# Designing a minibinder against egg lysin

The target was egg lysin (sperm-lysin), with the sequence: MIKKTAAIAVLAAGVTGCSIQQNVDTAHIEQGTTLCVIENMDVRPGFLSAFKTALQTKGVQYRLVNAAAIPANCQWTASYTARWSWDLALYMSYAEIQIHKDGTLQGKALYDSTRGGANMGKFIDAETKVNELVEALLNIKTAALFYRFYG

The starting minibinder had the sequence: QGIKSLEDFILMIIEIIILYYYIKKKEDEGDEDAPDKGQKIMEMLKEKYGANEKEKFEVIHISRQLIDILDQ

The predicted pose of the binder on its target:
Amino acid sequence: MIKKTAAIAVLAAGVTGCSIQQNVDTAHIEQGTTLCVIENMDVRPGFLSAFKTALQTKGVQYRLVNAAAIPANCQWTASYTARWSWDLALYMSYAEIQIHKDGTLQGKALYDSTRGGANMGKFIDAETKVNELVEALLNIKTAALFYRFYG
Amino acid sequence: QGIKSLEDFILMIIEIIILYYYIKKKEDEGDEDAPDKGQKIMEMLKEKYGANEKEKFEVIHISRQLIDILDQ
Repeated sequence: MIKKTAAIAVLAAGVTGCSIQQNVDTAHIEQGTTLCVIENMDVRPGFLSAFKTALQTKGVQYRLVNAAAIPANCQWTASYTARWSWDLALYMSYAEIQIHKDGTLQGKALYDSTRGGANMGKFIDAETKVNELVEALLNIKTAALFYRFYG
Repeated sequence: QGIKSLEDFILMIIEIIILYYYIKKKEDEGDEDAPDKGQKIMEMLKEKYGANEKEKFEVIHISRQLIDILDQ
């Protein structure tokens, strides 16, 4: 223990538990499915902007819907929350995205750098992190491959 | 441009450390505006002292190291 803290960890001896948590359970959606993204007005607009960009990059069709009036035909929904903290600079300290189909959870991405401490990885650009989460969260099944084999 | 003197460089670091603990207290009290307040005041400090890009990085780095020592 002491040797592991001697050179660098004198500063880190009091900051044990400096870890970033990330867990992603992938949702599998068919190509051409429209994902209804439920706007969360309590979250910085920049998160939604990054989420939309990540969906576009992934090739996922989506529409924005109001949480107070989710259309009955929204079979697939995405909900999200995110928070920022300050440690001499702003950083996204928490992010959660849930994918539901007909009200049943299909996938979930969780990111928590609240206890990141001196881990400078917590300052990753939020847009970059959101793209990483969405890349892992969504697996798109392409209908074109099925037509090629059946048609 | 750039920070005018070593004294101002040290004063800026001291102000950043004070700001850190002030904002940490506000976040612990559940003030949802605290992160934005911290960033706003930090930008005001950078302007007040006229720090160039290199000095902005150095001041924050040194401040982080000192805060880690103080938190032990």

All structures and binding outcomes described here were predicted by computation, and none was measured.

## Around the target's Trp86 and Arg44

In round 1, the binder mutations I23M and S63A were a loss for predicted binding. Met23 lay against the target's Trp86 as isoleucine had, and position 63 still only grazed target Leu88. Binder Glu27 lost its hydrogen bond to the target's Trp86 backbone and Pro35 left target Trp84, while Phe57 and His61 reached target Met120. These trades offered no clear cause, and the starting design remained the current lead.

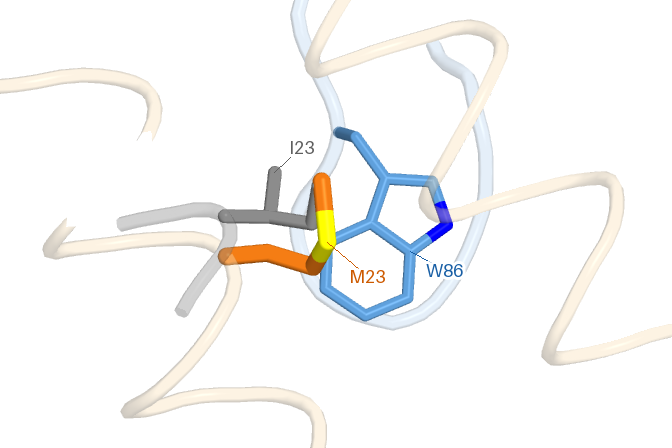
I23M beside target Trp86, with the old side chain gray, the new one orange and the target blue. The close-ups each come from a single predicted structure, whose polar contacts are dashed; the text counts only contacts that most of the models share.

In round 2, D36E with I69V seemed to leave modelled affinity lower. The longer Glu36 kept the salt bridge to target Arg44, and position 69 had no stable contact before or after. The binder's Glu27 and Pro35 lost the same contacts as in round 1, perhaps reflecting a shifted fit.

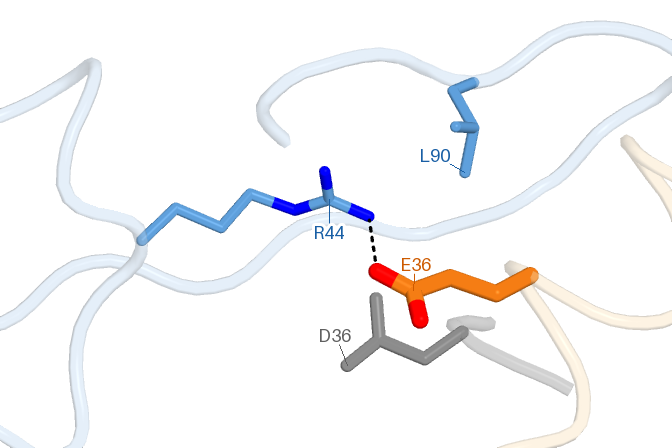
D36E with target Arg44 and Leu90.

Round 3 tested D36S and Q65L against the target: a large loss in predicted affinity. Serine lacked the charge that had paired with target Arg44, while Gln65 had only brushed target Leu11. The variant could not be placed reliably, so the cause stayed open.

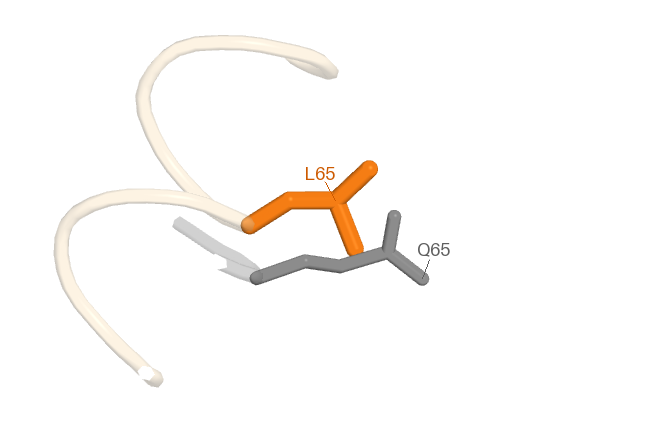
Q65L, with the variant laid onto the earlier design's pose and no target residue near enough to draw.

## Helix 1 and the target's Trp86 and Leu88

Round 4's pair, I16E and L19E, was a heavy loss for computed binding, and no dependable complex emerged. Binder Leu19 had rested on target Trp86, with Ile16 at the edge of target Leu88. Burying carboxylates beside such nonpolar groups was probably costly.

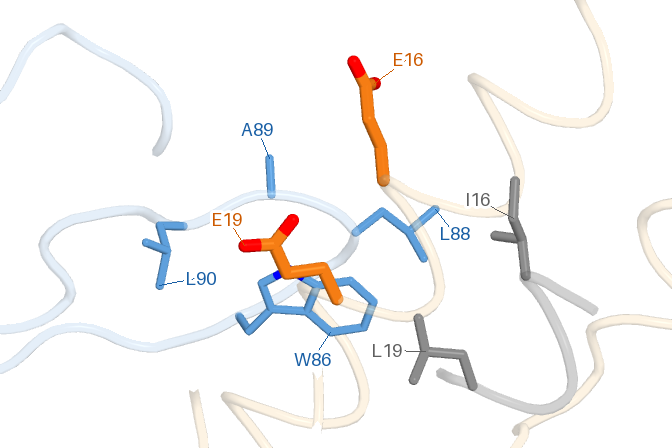
I16E and L19E laid onto the earlier design's pose, near target Trp86, Leu88, Ala89 and Leu90.

In round 5, E27R with D68N appeared to leave predicted affinity far lower. Binder Glu27 had hydrogen-bonded to the target's Trp86 backbone, and Asp68 had skimmed target Ala118. Both mutations made the binder more positive, but without a trustworthy pose the effect could not be traced.

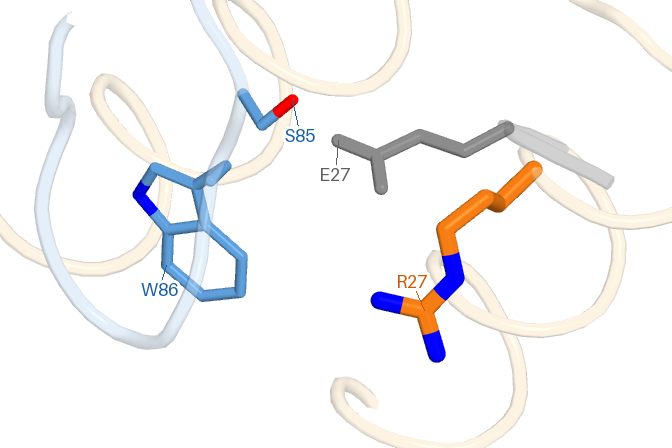
E27R laid onto the earlier design's pose, beside target Ser85 and Trp86.

Round 6 tried Y20F and I60V: a large drop in modelled affinity, with no settled binding mode. Binder Tyr20 and Ile60 had both pressed against target Leu88. Removing a hydroxyl from one and a carbon from the other may have loosened the fit around that leucine.

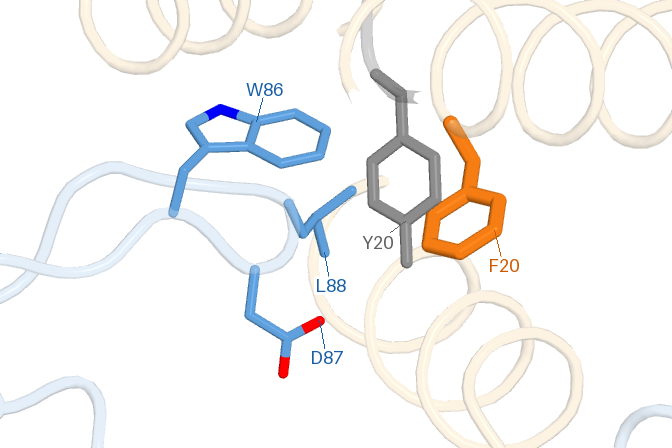
Y20F with target Trp86, Asp87 and Leu88.

In round 7, E27W with Q39F was a loss for predicted binding. Trp27 found no lasting partner. Binder Gln39 had packed against target Trp86 and Leu90 and hydrogen-bonded to both, whereas Phe39 kept only the Leu90 packing. The lost polar bonds plausibly outweighed new contacts from binder Arg64 to target Asp87, Leu88 and Gly117. The starting design was still the current lead.

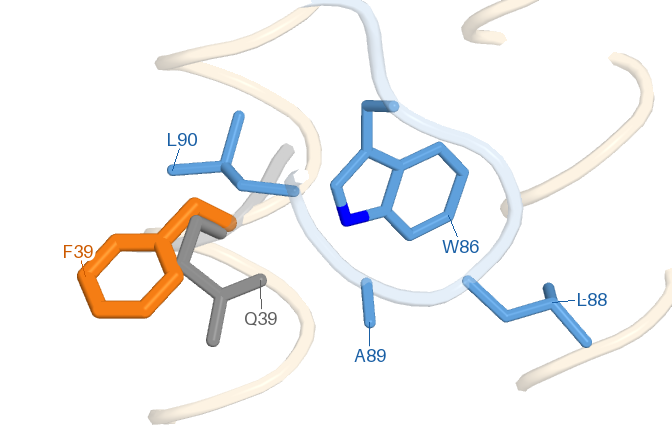
Q39F among target Trp86, Leu88, Ala89 and Leu90.

## Helices 1 and 3, from the target's Trp86 to Phe123

In round 8, I16S with Q65I seemed to leave predicted affinity higher, and the variant became the current lead. Ser16 remained marginal to target Leu88, while Ile65 packed against target Leu11. Binder Phe57 gained target Phe123, and Ile60 gained target Met120 and Phe123. This wider hydrophobic contact may explain the gain, which came even though binder Glu27 lost its hydrogen bond and Pro35 its packing.

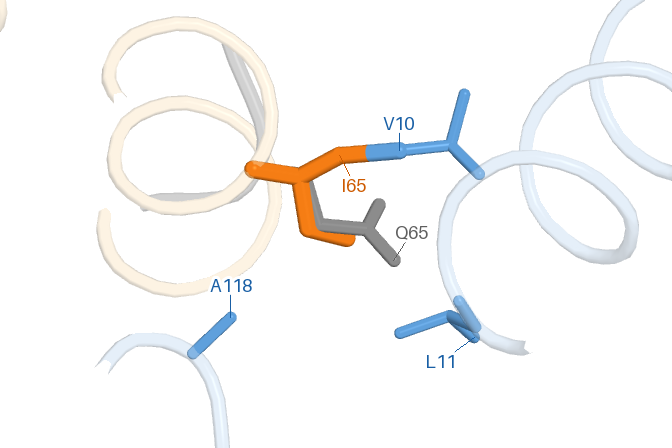
Q65I near target Val10, Leu11 and Ala118, with the old binder laid onto the new pose.

Round 9 added I23M and E32D: a gain in computed affinity, so both were carried into the current lead. Met23 covered target Trp86 as Ile23 had, and binder loop position 32 still had no steady partner. The contacts did not explain the gain. Since I23M had also been part of the losing pair in round 1, methionine alone could not be credited.

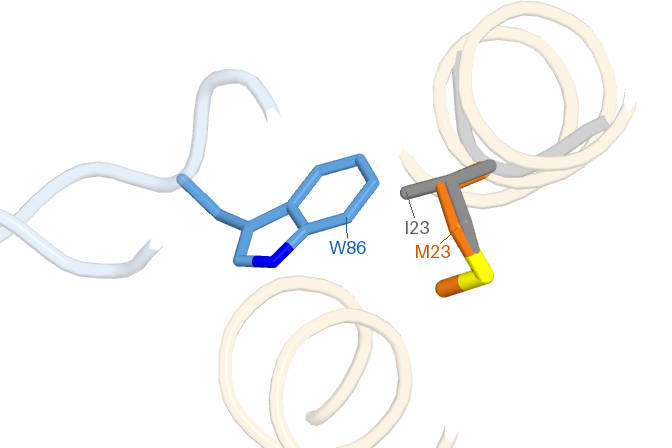
I23M against target Trp86.

In round 10, M42L with H61L was a large loss for modelled binding. Leu42 still met target Leu88, Leu61 still met target Met120, and binder Gln39 regained target Trp86. However, binder Tyr20 left target Leu88, and Phe57 left target Ala89 and Phe123. The changed side-chain shapes may have disturbed the packing of their neighbours.

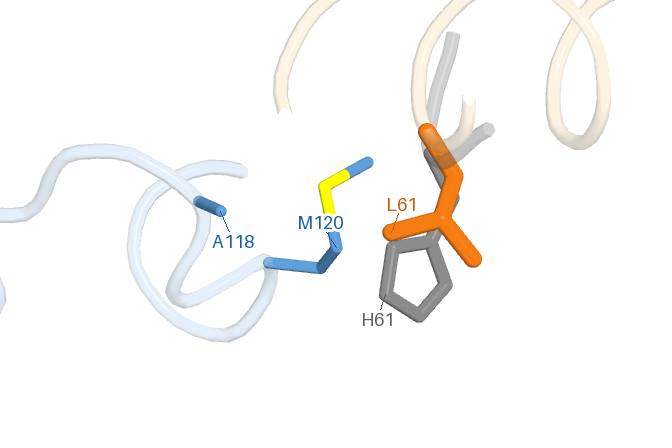
H61L with target Ala118 and Met120.

In round 11, Y20I with S63F appeared to leave expected affinity much lower, and no reliable pose was found. Isoleucine removed the ring that had lain on target Leu88, while phenylalanine added bulk where serine had hardly reached that same residue. Either a gap or crowding could have been responsible.

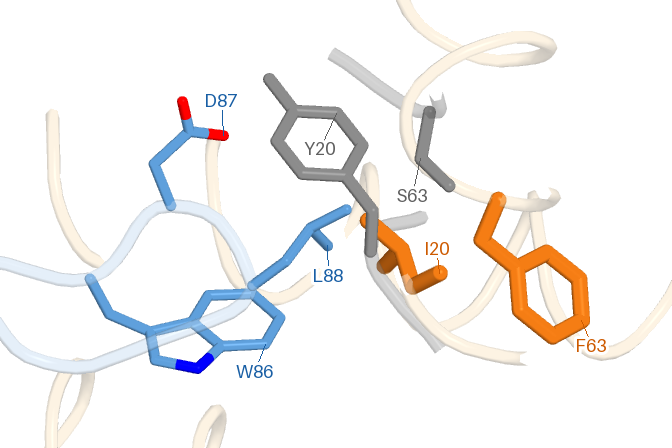
Y20I and S63F around target Trp86, Asp87 and Leu88.

Round 12 tested F57V and I67L: a loss in predicted affinity. Binder Phe57 had spanned target Ala89, Met120 and Phe123, but the small valine only grazed Met120. Leu67 packed more closely on target Leu88 than isoleucine had, apparently without making up for the missing ring.

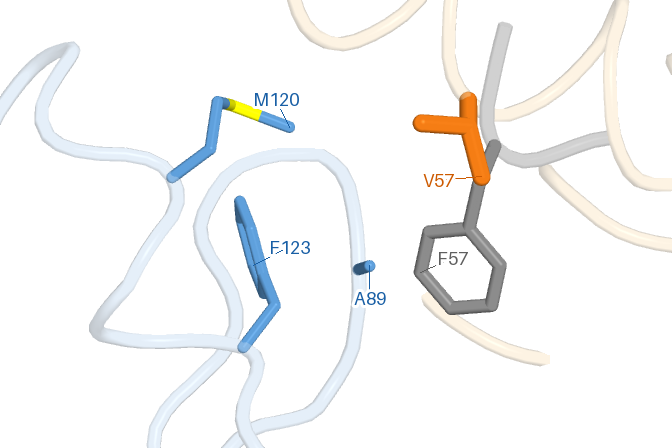
F57V with target Ala89, Met120 and Phe123.

In round 13, L19F with H61V was a severe loss for computed binding. Binder Leu19 had contacted target Trp86, and His61 target Met120. A bulkier ring and a shorter, branched side chain may have fitted these surfaces poorly, though the complex was too uncertain to tell.

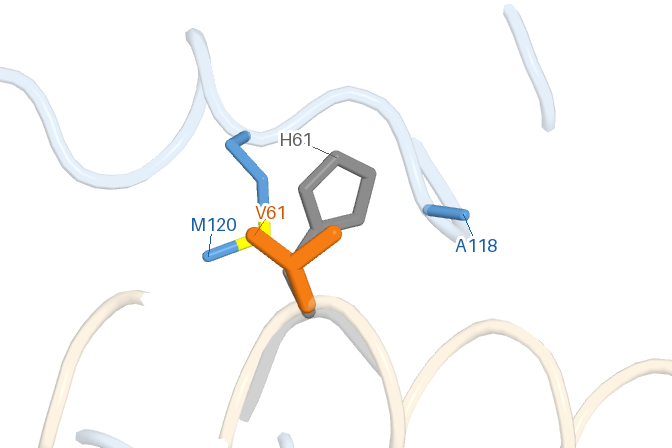
H61V laid onto the earlier design's pose, near target Ala118 and Met120.

## Helix 2 and the target's Leu88 and Arg44

In round 14, P35M with M42K seemed to leave modelled affinity far lower. Met35 spread over target Trp84, Ser85, Trp86 and Leu90, where proline had made only glancing contact. Lys42, however, scarcely reached target Leu88, and binder Gly38 lost its backbone hydrogen bond to target Trp86. Binder Phe57 and Ile60 also lost some packing. A charged lysine was probably a poor substitute for methionine against leucine.

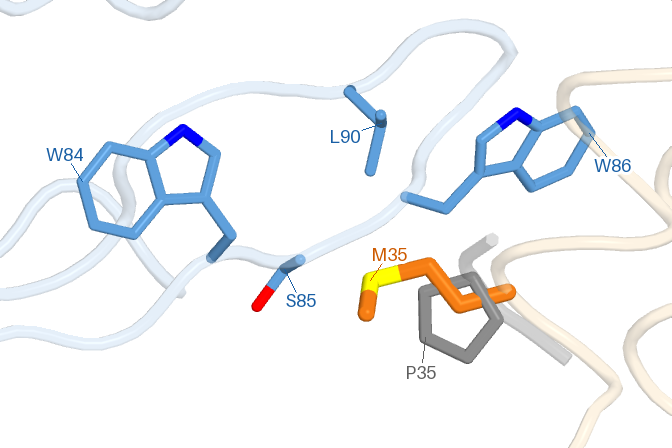
P35M with target Trp84, Ser85, Trp86 and Leu90.

Round 15 combined Y20F with M42F: a large fall in predicted affinity. Neither phenylalanine reproduced the close packing of Tyr20 and Met42 on target Leu88, and the binder's Gly38 hydrogen bond again disappeared. Hydrogen bonds gained by binder Gln39 and Asp68 did not rescue the variant, suggesting that shape mattered here as well as hydrophobicity.

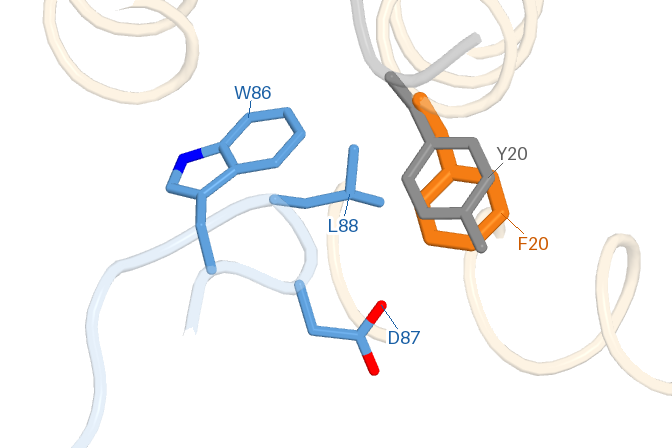
Y20F beside target Trp86, Asp87 and Leu88.

In round 16, D36L with I65L was about neutral for predicted binding, and the current lead was kept. Leu36 gave up the salt bridge to target Arg44, and the binder's Gly38 bond was lost, while Leu65 settled against target Ala118, which Ile65 had only brushed. Either those polar contacts were dispensable or the new packing offset them.

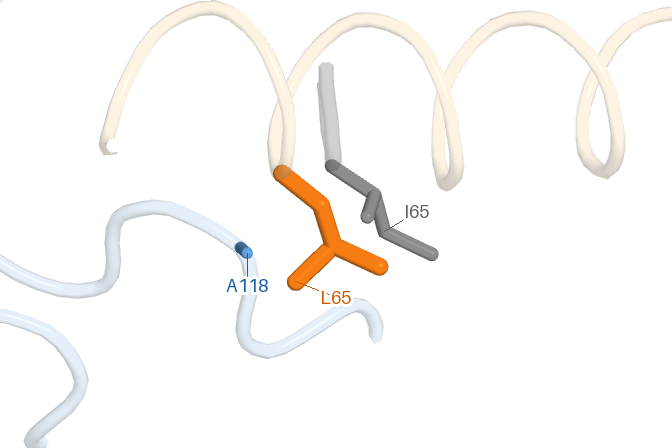
I65L with target Ala118.

## The interface as a whole

The best design came from round 9. It carried I16S, I23M, E32D and Q65I, and was predicted to bind far better than the start, with a confidently modelled interface.

Its sequence was: QGIKSLEDFILMIIESIILYYYMKKKEDEGDDDAPDKGQKIMEMLKEKYGANEKEKFEVIHISRILIDILDQ

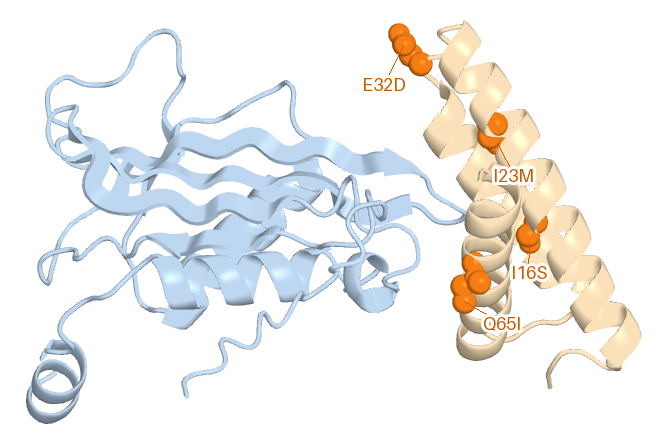
The final complex, with the target pale blue, the binder pale orange and side chains that differ from the start as orange spheres.

The predictions favored a close nonpolar fit around the target's Trp86 and Leu88. Binder Leu19 and Met23 covered the tryptophan, while aromatic Tyr20, flexible Met42 and branched Ile60 surrounded the leucine. They also favored coverage of the target's Met120 and Phe123 by the binder's Phe57 ring and Ile60, with His61 against the methionine.

Polar contacts completed the preferred model. The binder's Gly38 backbone bonded to target Trp86, its Gln39 to the target's Leu90 backbone, and its Arg64 and Asp36 paired with target Asp87 and Arg44, respectively. The Asp36 and Gly38 contacts could be lost without a clear predicted penalty in one combination.

The predictions disfavored variants that put charge at binder positions 16, 19 or 42, replaced Tyr20 or Met42 even conservatively, shrank Phe57, or exchanged Gln39 or His61 for nonpolar residues. Because mutations always came in pairs, each of these single-position preferences remained an inference.